Designing a minibinder for a Halorhodospira nuclease family protein

Let us begin with a histidine. It sits on a helix of our target, a bifunctional nuclease family protein from Halorhodospira, and offers a partner both a flat ring to lean on and nitrogens for hydrogen bonding. Nearby run a strand and an acidic loop. Every structure and outcome we will discuss is computed, so binding here is a prediction and has not been measured.

The target sequence, which may be one domain of the protein: MGFMGFAGLAHATEREMIGERDEMVEAEVSTLAVSEDAAPVPLVLLKGVDSEQVIPIFIGNNEAQAIHSALHGYQPPRPMTHDLFGAVLESMDGTLKAVFIDGILDGAYIAILELSLPGRDEPVYIDSRASDAIALALRAEAKIFVSPQVIEAAEEHEEFEPLEKQPPIEQHQVDSNPMATYCLSSERPEIFC

The starting binder, 63 residues long: KIKVLVLVLDIDDPDDFDWLLKFISLGRDLRAQGVSDEEILKEIKKLKDEYDEFIEEKKRERQ

Computed backbone of the complex, before any changes:
């Protein structure tokens, strides 16, 4: 074996899109938010471009910062992780064409990055966290798509409203975090509440 | 039923991210000190009132 390709490594990070491309819904980042409970966590709120559908995506602090920086066009003195990814991709003459938030695995929303790379006739689909996909899409000005499966899961949330319109804080069952509001269906725990 | 109240920030203001961090830090720090969830929620509401006042002040300054 004198030739080693990246076939094994590439196949480990590549995956097929969940669902049909033609059924995906284009969305855009509406805002950042914080859950209102005793353990606040950041969220990004997506909104369908042709609808009033709101799709909350729980994220980490670093991803919230990366999304916020991209929305304001802030260029830090040193590249952040998502900026470095873009620079590496560009240095290879690659392009991020779009991202697809297409499923739920182990209680988290997952996505694929659709890449155009030199030497490839077909797009390359790279597995990603939804939060990273969003941060990268904003920087690349790539479109964000959401599958009907993910939208249906988001509709099981109790209530998401802008702060400026929210009613007074109501008593909640605080023994579960906001992600727990998606709670397991009779199916296996691919949806994290 | 579980009701999640989402605290939405104005993404047009670069200072709004600092507020997001304040909410997260307050909740996490108080929990690490053993403060009850009921008391943590009271402190979160107080911080939300401060944020709302900050936003109203910014709106007045733009006029």
């Amino acid at each position: 074996m004198g030739f080693m390709g990246f076939a094994g490594l590439a196949h480990a990070t590549e995956r097929e899109m969940i669902g049909e491309r033609d059924e995906m819904v284009e969305a855009e980042v509406s805002t950042l938010a914080v859950s209102e409970d005793a353990a606040p966590v950041p969220l990004v709120l997506l909104k369908g471009v042709d609808s009033e559908q709101v799709i909350p995506i729980f994220i980490g602090n670093n991803e919230a910062q990366a999304i916020h920086s991209a929305l304001h066009g802030y260029q830090p003195p040193r590249p952040m992780t998502h900026d470095l990814f873009g620079a590496v991709l560009e240095s290879m003459d690659g392009t991020l064409k779009a991202v697809f938030i297409d499923g739920i695995l182990d209680g988290a929303y997952i996505a694929i990055l659709e890449l155009s790379l030199p030497g490839r006739d077909e797009p390359v689909y790279i597995d990603s966290r939804a939060s990273d996909a969003i941060a990268l899409a904003l920087r690349a000005e790539a479109k964000i798509f959401v599958s009907p499966q993910v939208i249906e899961a988001a509709e099981e949330h109790e209530e998401f409203e802008p702060l400026e319109k929210q009613p007074p804080i109501e008593q909640h069952q605080v023994d579960s975090n906001p992600m727990a509001t998606y709670c397991l269906s009779s199916e296996r725990p691919e949806i994290f509440c | 039923k579980i009701k999640v109240l989402v605290l939405v920030l104005d993404i047009d203001d670069p200072d709004d991210f600092d507020w997001l961090l304040k909410f997260i830090s307050l909740g996490r720090d108080l929990r690490a000190q053993g403060v009850s969830d009921e008391e943590i929620l009271k402190e979160i509401k107080k911080l939300k009132d401060e944020y709302d006042e900050f936003i109203e002040e910014k709106k007045r300054e733009r006029q």

Our histidine is the target's His68, and the binder's Phe17 rests against it and against Ala64 and Gln65. The binder's opening stretch pairs with the target's backbone: Leu5 with Glu36, Leu7 with Val34, and Leu9 with Leu32. Two binder helices cover the neighboring surface. Each variant is made from the best design so far, which we will call the working design, and is compared with it.

1. Replacing leucine 9 with phenylalanine and isoleucine 11 with arginine is likely, relative to the start, beneficial for binding. In the binder's strand, Leu9 made backbone hydrogen bonds to the target's Thr31 and Leu32; Phe9 instead lies against Leu32, His68 and His72. In the following loop, Arg11 keeps the backbone bond to the target's His72 but gives up isoleucine's contact with Leu71. The strand slides by two residues, so that the binder's Leu7 now pairs with Leu32. An aromatic ring plausibly suits the histidines, though either replacement could be responsible. This becomes the working design.

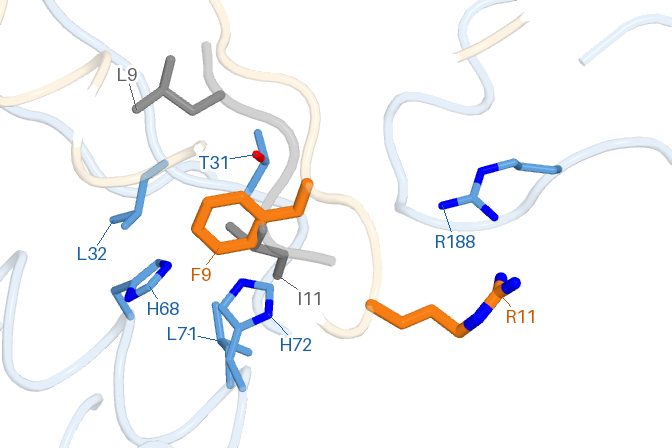
Leucine 9 to phenylalanine and isoleucine 11 to arginine near the target's Leu32, His68 and His72, with old side chains gray, new ones orange and target residues blue. Throughout, dashed lines are the polar contacts of just the one model drawn; the text follows the consensus of the predictions, so the two can differ.

2. Predicted binding under leucine 7 to isoleucine and valine 8 to glutamate is preserved. Both lie in the binder's strand. Ile7 retains the backbone bonds to the target's Thr31 and Leu32 while losing leucine's side-chain contact with Leu32 and Ala33. Glu8 finds no lasting partner, whereas valine touched the target's Tyr182. The backbone pairing may matter more here than the side chains. We keep the working design.

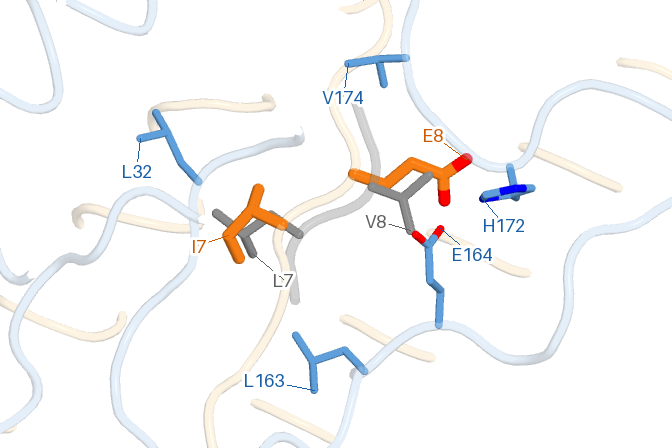
Leucine 7 to isoleucine and valine 8 to glutamate, with the target's Leu32, Leu163 and Glu164.

3. Next come isoleucine 2 to glutamine and arginine 11 to tyrosine, a pair that underperforms the working design in the prediction. Near the binder's tip, Gln2 loses the contact with the target's Ser35. Tyr11 keeps the backbone bond to His72 and also spreads over Ser30, Thr31, Leu71 and His72. Meanwhile the strand slips back to its starting alignment: the binder's Leu5 pairs with Glu36 in place of Lys3, and Val4 leaves the target's Leu43. A better-nestled side chain evidently does not guarantee a better interface, and we set this variant aside.

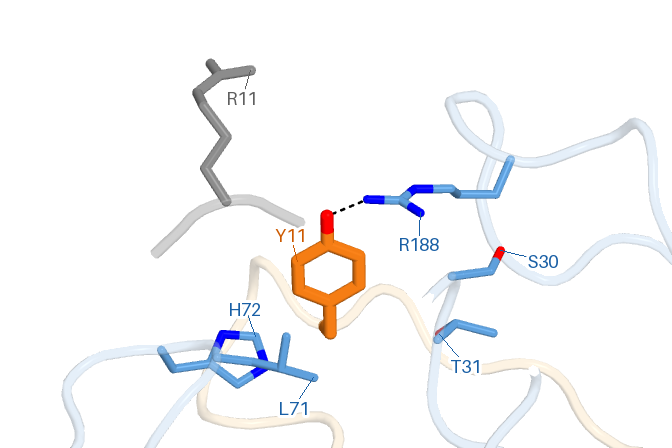
Arginine 11 to tyrosine beside the target's Ser30, Thr31, Leu71 and His72.

4. It would seem that lysine 3 to threonine with aspartate 37 to methionine leaves predicted affinity far lower. The binder's Lys3 paired with the backbone of the target's Glu36 and lay against Glu159, while Asp37, on the binder's second helix, touched the target's Ala38. The variant cannot be placed reliably, so we have no new contacts to read. Removing a positive charge from acidic surroundings may hurt, but so may the methionine. Neither is kept.

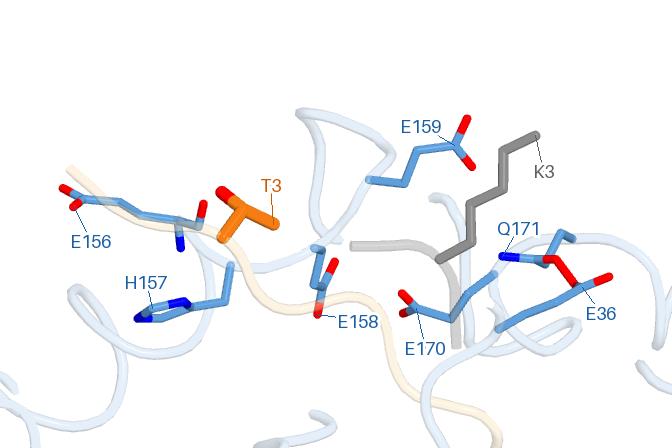
Lysine 3 to threonine, laid onto the earlier pose near the target's Glu36 and Glu159.

5. Carrying isoleucine 2 to glycine and phenylalanine 9 to methionine, the binder is predicted to bind about as well as the working design. Gly2 leaves the target's Ser35 and only grazes Glu161. Met9 holds no consistent contact, where the ring met Leu32, His68 and His72. The contacts do not explain why these losses cost so little, and they caution us against calling the ring essential. The working design stands.

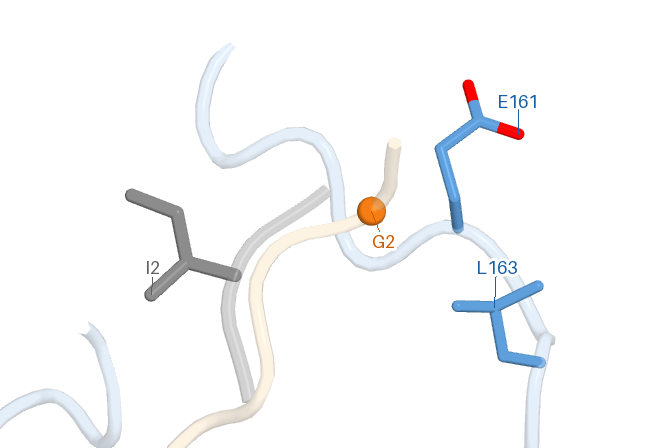
Isoleucine 2 to glycine, with the target's Glu161 and Leu163.

6. Aspartate 10 to glutamine with arginine 11 to glutamate is likely neutral for binding. Both of these binder loop residues made backbone hydrogen bonds to the target's His72, and both now just brush it. Since even a charge reversal at position 11 is tolerated in this pair, the loop probably does not depend on a particular charge. Nothing is carried forward.

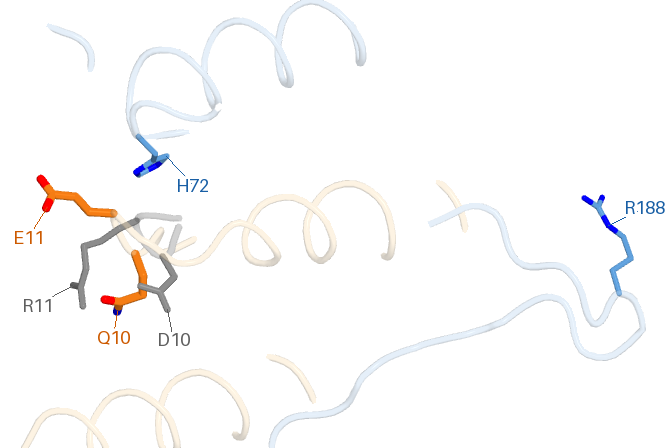
Aspartate 10 to glutamine and arginine 11 to glutamate near the target's His72 and Arg188.

7. With phenylalanine 9 to histidine and phenylalanine 23 to leucine, modelled binding is impaired. His9 leaves the target's Leu32 and both histidines, and scarcely reaches Thr31. On the binder's first helix, Phe23 covered the target's Val34, whereas Leu23 only skims Val34 and Pro40. The binder's Leu20 and Ile24 move onto Val34, but Ile24 loses Asn61, and Arg31 loses its hydrogen bond to the backbone of the target's Ala38. Given that methionine was tolerated at 9, the cost may come from histidine's polarity or from the smaller residue at 23. Both phenylalanines stay.

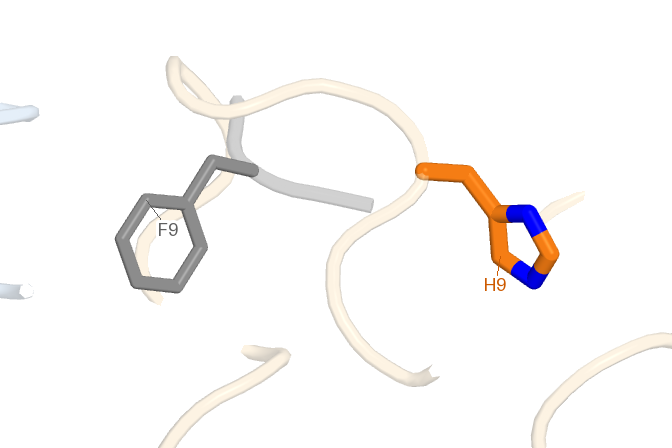
Phenylalanine 9 to histidine, with no target residue near enough to be drawn.

8. The pair phenylalanine 9 to leucine and isoleucine 24 to phenylalanine is predicted to fall far short of the working design. Phe9 met the target's Leu32, His68 and His72, and Ile24, on the first helix, sat against Pro42 and Asn61. No trustworthy arrangement emerges for the variant. The starting binder had leucine at 9 and did dock, so suspicion falls on a bulky ring crowding position 24, though this is not isolated. We discard the pair.

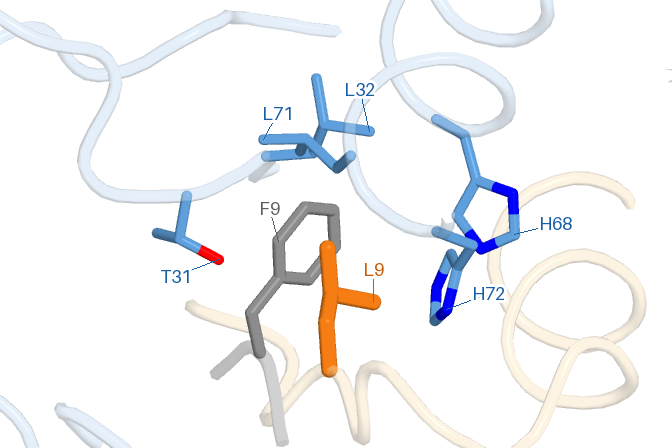
Phenylalanine 9 to leucine, with the target's Leu32, His68 and His72.

9. Valine 4 to phenylalanine with aspartate 10 to glutamate would seem to leave computed affinity where it was. Ahead of the binder's strand, Phe4 trades the target's Leu43 for Ala33 and Leu45, one nonpolar contact area for another. Glu10 loses the backbone bond to His72 and keeps only a faint touch. The exchange may simply be even, and the working design is unchanged.

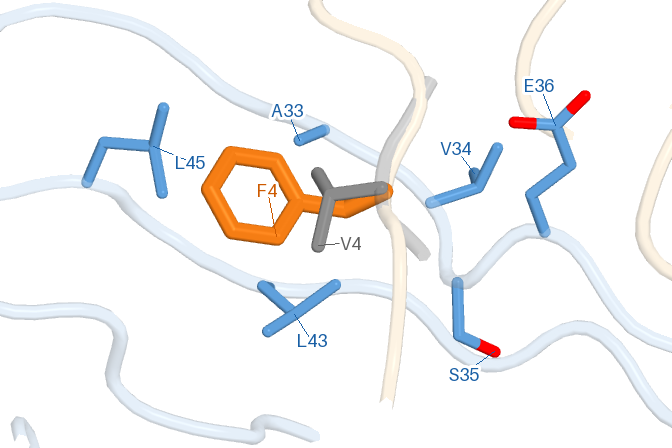
Valine 4 to phenylalanine among the target's Ala33, Leu43 and Leu45.

10. Carrying leucine 20 to alanine and isoleucine 24 to leucine, the binder is expected to bind more weakly than the working design. Both sit on its first helix. Leu20 leaned on the target's Pro42, while the short Ala20 hardly reaches Val34. Leu24 lies along Pro40, Val41 and Pro42 but leaves Asn61. The binder's Leu5 and Phe23 also lose their hold on Val34's side chain. Thinner cover over this hydrophobic patch is a reasonable explanation, and we drop both replacements.

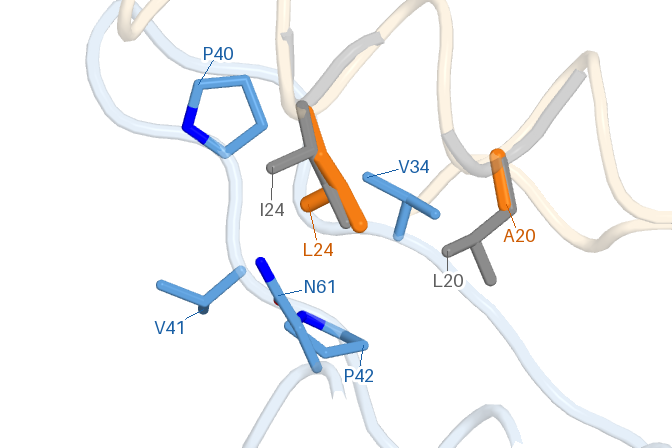
Leucine 20 to alanine and isoleucine 24 to leucine, with the target's Val34, Pro40, Pro42 and Asn61.

11. Leucine 41 to glutamine with glutamate 56 to alanine, both on the second helix, is likely detrimental to binding. Leu41 rested on the target's Asp37 and Ala38, and the more polar Gln41 retains only Ala38. Position 56 has no persistent contact before or after. Leucine probably fits this loop better, although an indirect effect of the alanine cannot be excluded. We stay with the working design.

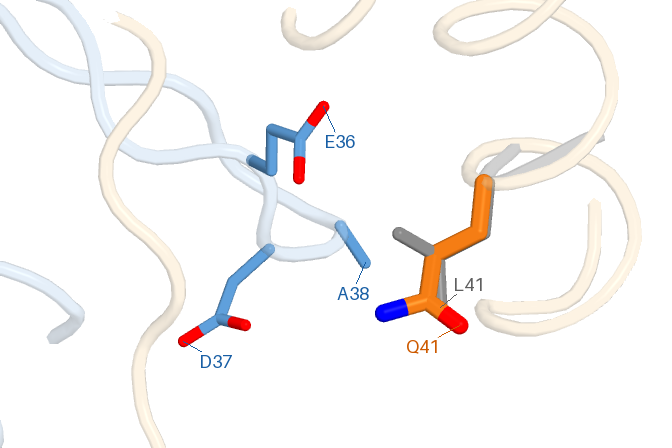
Leucine 41 to glutamine beside the target's Glu36, Asp37 and Ala38.

12. Under leucine 7 to isoleucine and aspartate 13 to phenylalanine, predicted binding is greatly improved. The binder takes a different pose. Leu7 paired with the target's Leu32; Ile7 pairs with Val34 and nestles against Val34 and Glu36, restoring the starting alignment of the strand. In the binder's loop, Asp13 grazed His72, and Phe13 makes no lasting contact. Isoleucine is a good strand former, yet it brought no gain alongside Glu8 in variant 2, and this alignment also appeared in the weaker variant 3. Phe13 may act indirectly, but the contacts do not settle it. The pair gives us a new working design.

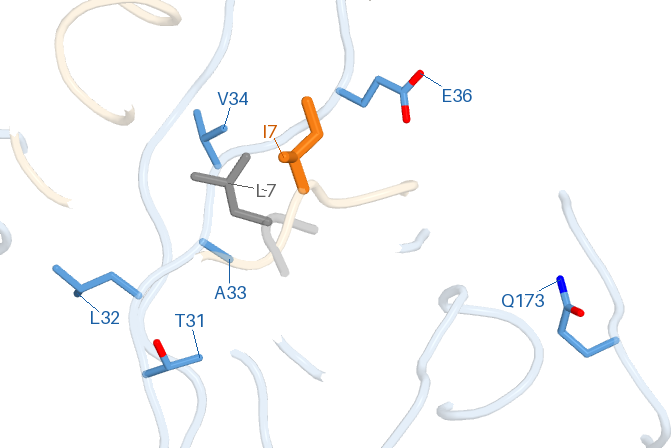
Leucine 7 to isoleucine along the target's Leu32, Ala33, Val34 and Glu36.

13. Valine 4 to leucine with leucine 5 to tyrosine outperforms that working design in the model. Val4 had only glancing contact with the target's Ser35 and Tyr182, whereas Leu4 settles against Pro56, Phe58 and His157. Tyr5 keeps the backbone pairing with Glu36 and sheds leucine's contacts with Cys183 and Cys193. The longer side chain at 4 plausibly fills a largely nonpolar patch, although the tyrosine may contribute too. We carry both forward.

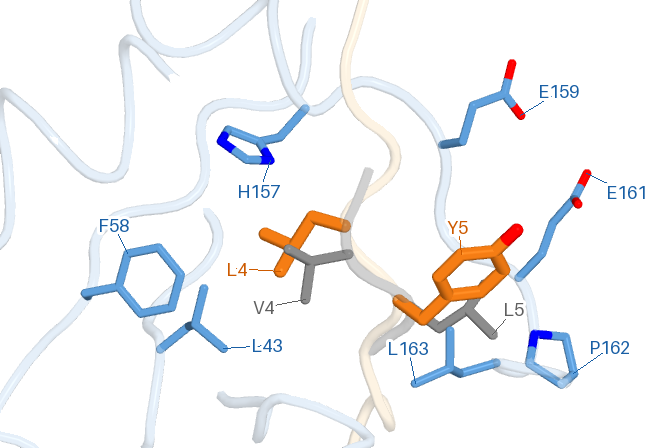
Valine 4 to leucine and leucine 5 to tyrosine, with the target's Leu43, Phe58 and His157.

14. It would seem that phenylalanine 17 to leucine with isoleucine 40 to valine leaves predicted affinity about the same. On the first helix, Leu17 still meets the target's Gln65 and His68 but no longer Ala64. On the second, Val40 touches Ala38 as isoleucine did. The binder's Pro14 loses its backbone bond to His68, while Arg31 gains contact with the target's Ala39. Somewhat smaller hydrophobic residues appear sufficient, but with no gain we keep the working design.

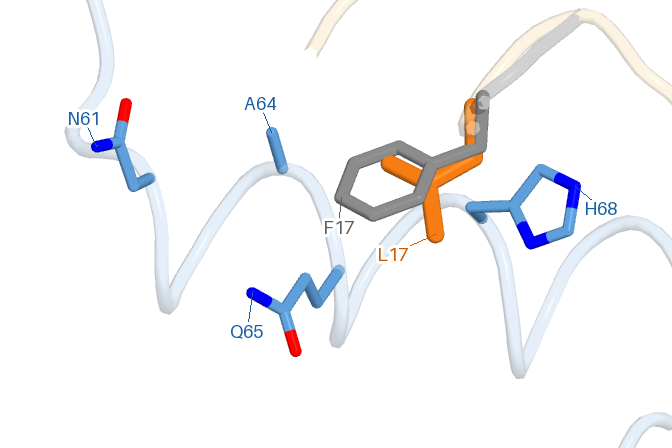
Phenylalanine 17 to leucine near the target's Ala64, Gln65 and His68.

15. Carrying phenylalanine 17 to leucine and lysine 45 to arginine, the binder is probably no different in predicted strength. Leu17 again keeps the target's Gln65 and His68. On the second helix, Lys45 barely reached the target's Glu36, and Arg45 forms a salt bridge with it, while the binder's Val6 loses Ala33. Salt bridges compete with water and often add little, which may be the case here. Neither replacement is adopted.

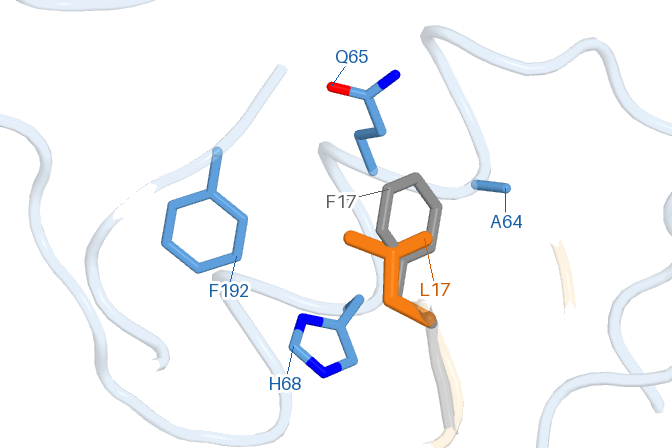
Phenylalanine 17 to leucine, with the target's Ala64, Gln65, His68 and Phe192.

The best design overall is therefore variant 13, with Leu4, Tyr5, Ile7, Phe9, Arg11 and Phe13 as its changes from the start. It is predicted to bind far better than the starting binder, with a confidently modelled interface.

Its sequence: KIKLYVIVFDRDFPDDFDWLLKFISLGRDLRAQGVSDEEILKEIKKLKDEYDEFIEEKKRERQ

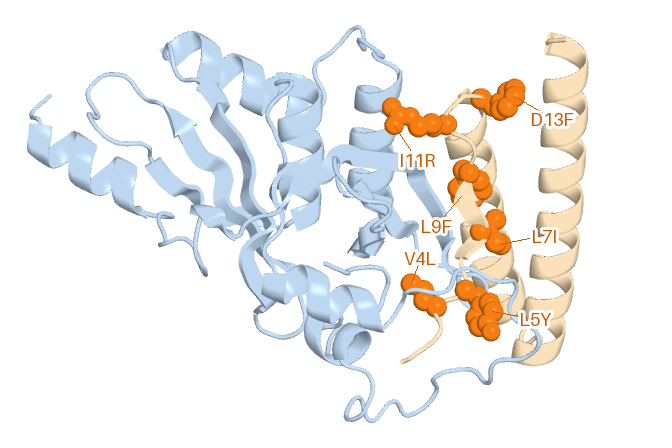
The final complex, with the target pale blue, the binder pale orange and side chains that differ from the start as orange spheres.

So what does this target want? The predictions favor a binder strand paired along its backbone, with Tyr5 opposite Glu36, Ile7 opposite Val34 and Phe9 opposite Leu32. Hydrophobic side chains support that pairing: Leu4 against the target's Pro56, Phe58 and His157, Val6 against Ala33 and Leu43, and Val8 against Leu45. Arg11 hydrogen bonds to the backbone of the target's Val29 and Ser30, though its charge was dispensable in an earlier pose.

On the binder's first helix, the predictions favor substantial nonpolar residues at 20, 23 and 24, covering the target's Leu32, Val34 and Pro42. At His68, where we began, either phenylalanine or leucine serves at binder position 17, with hydrogen bonds from Pro14 and Asp16 in the final design. On the second helix, hydrophobic residues at 40, 41 and 44 meet the target's loop from Asp37 to Pro40.

The predictions disfavor shrinking binder positions 20 and 23, placing a large ring at 24, making 9 or 41 polar, and replacing Lys3 together with Asp37. Each warning comes from paired replacements, so none is pinned on a single residue. An added contact or salt bridge is not enough by itself either: this binder shifts readily, and each replacement has to be judged across the whole interface.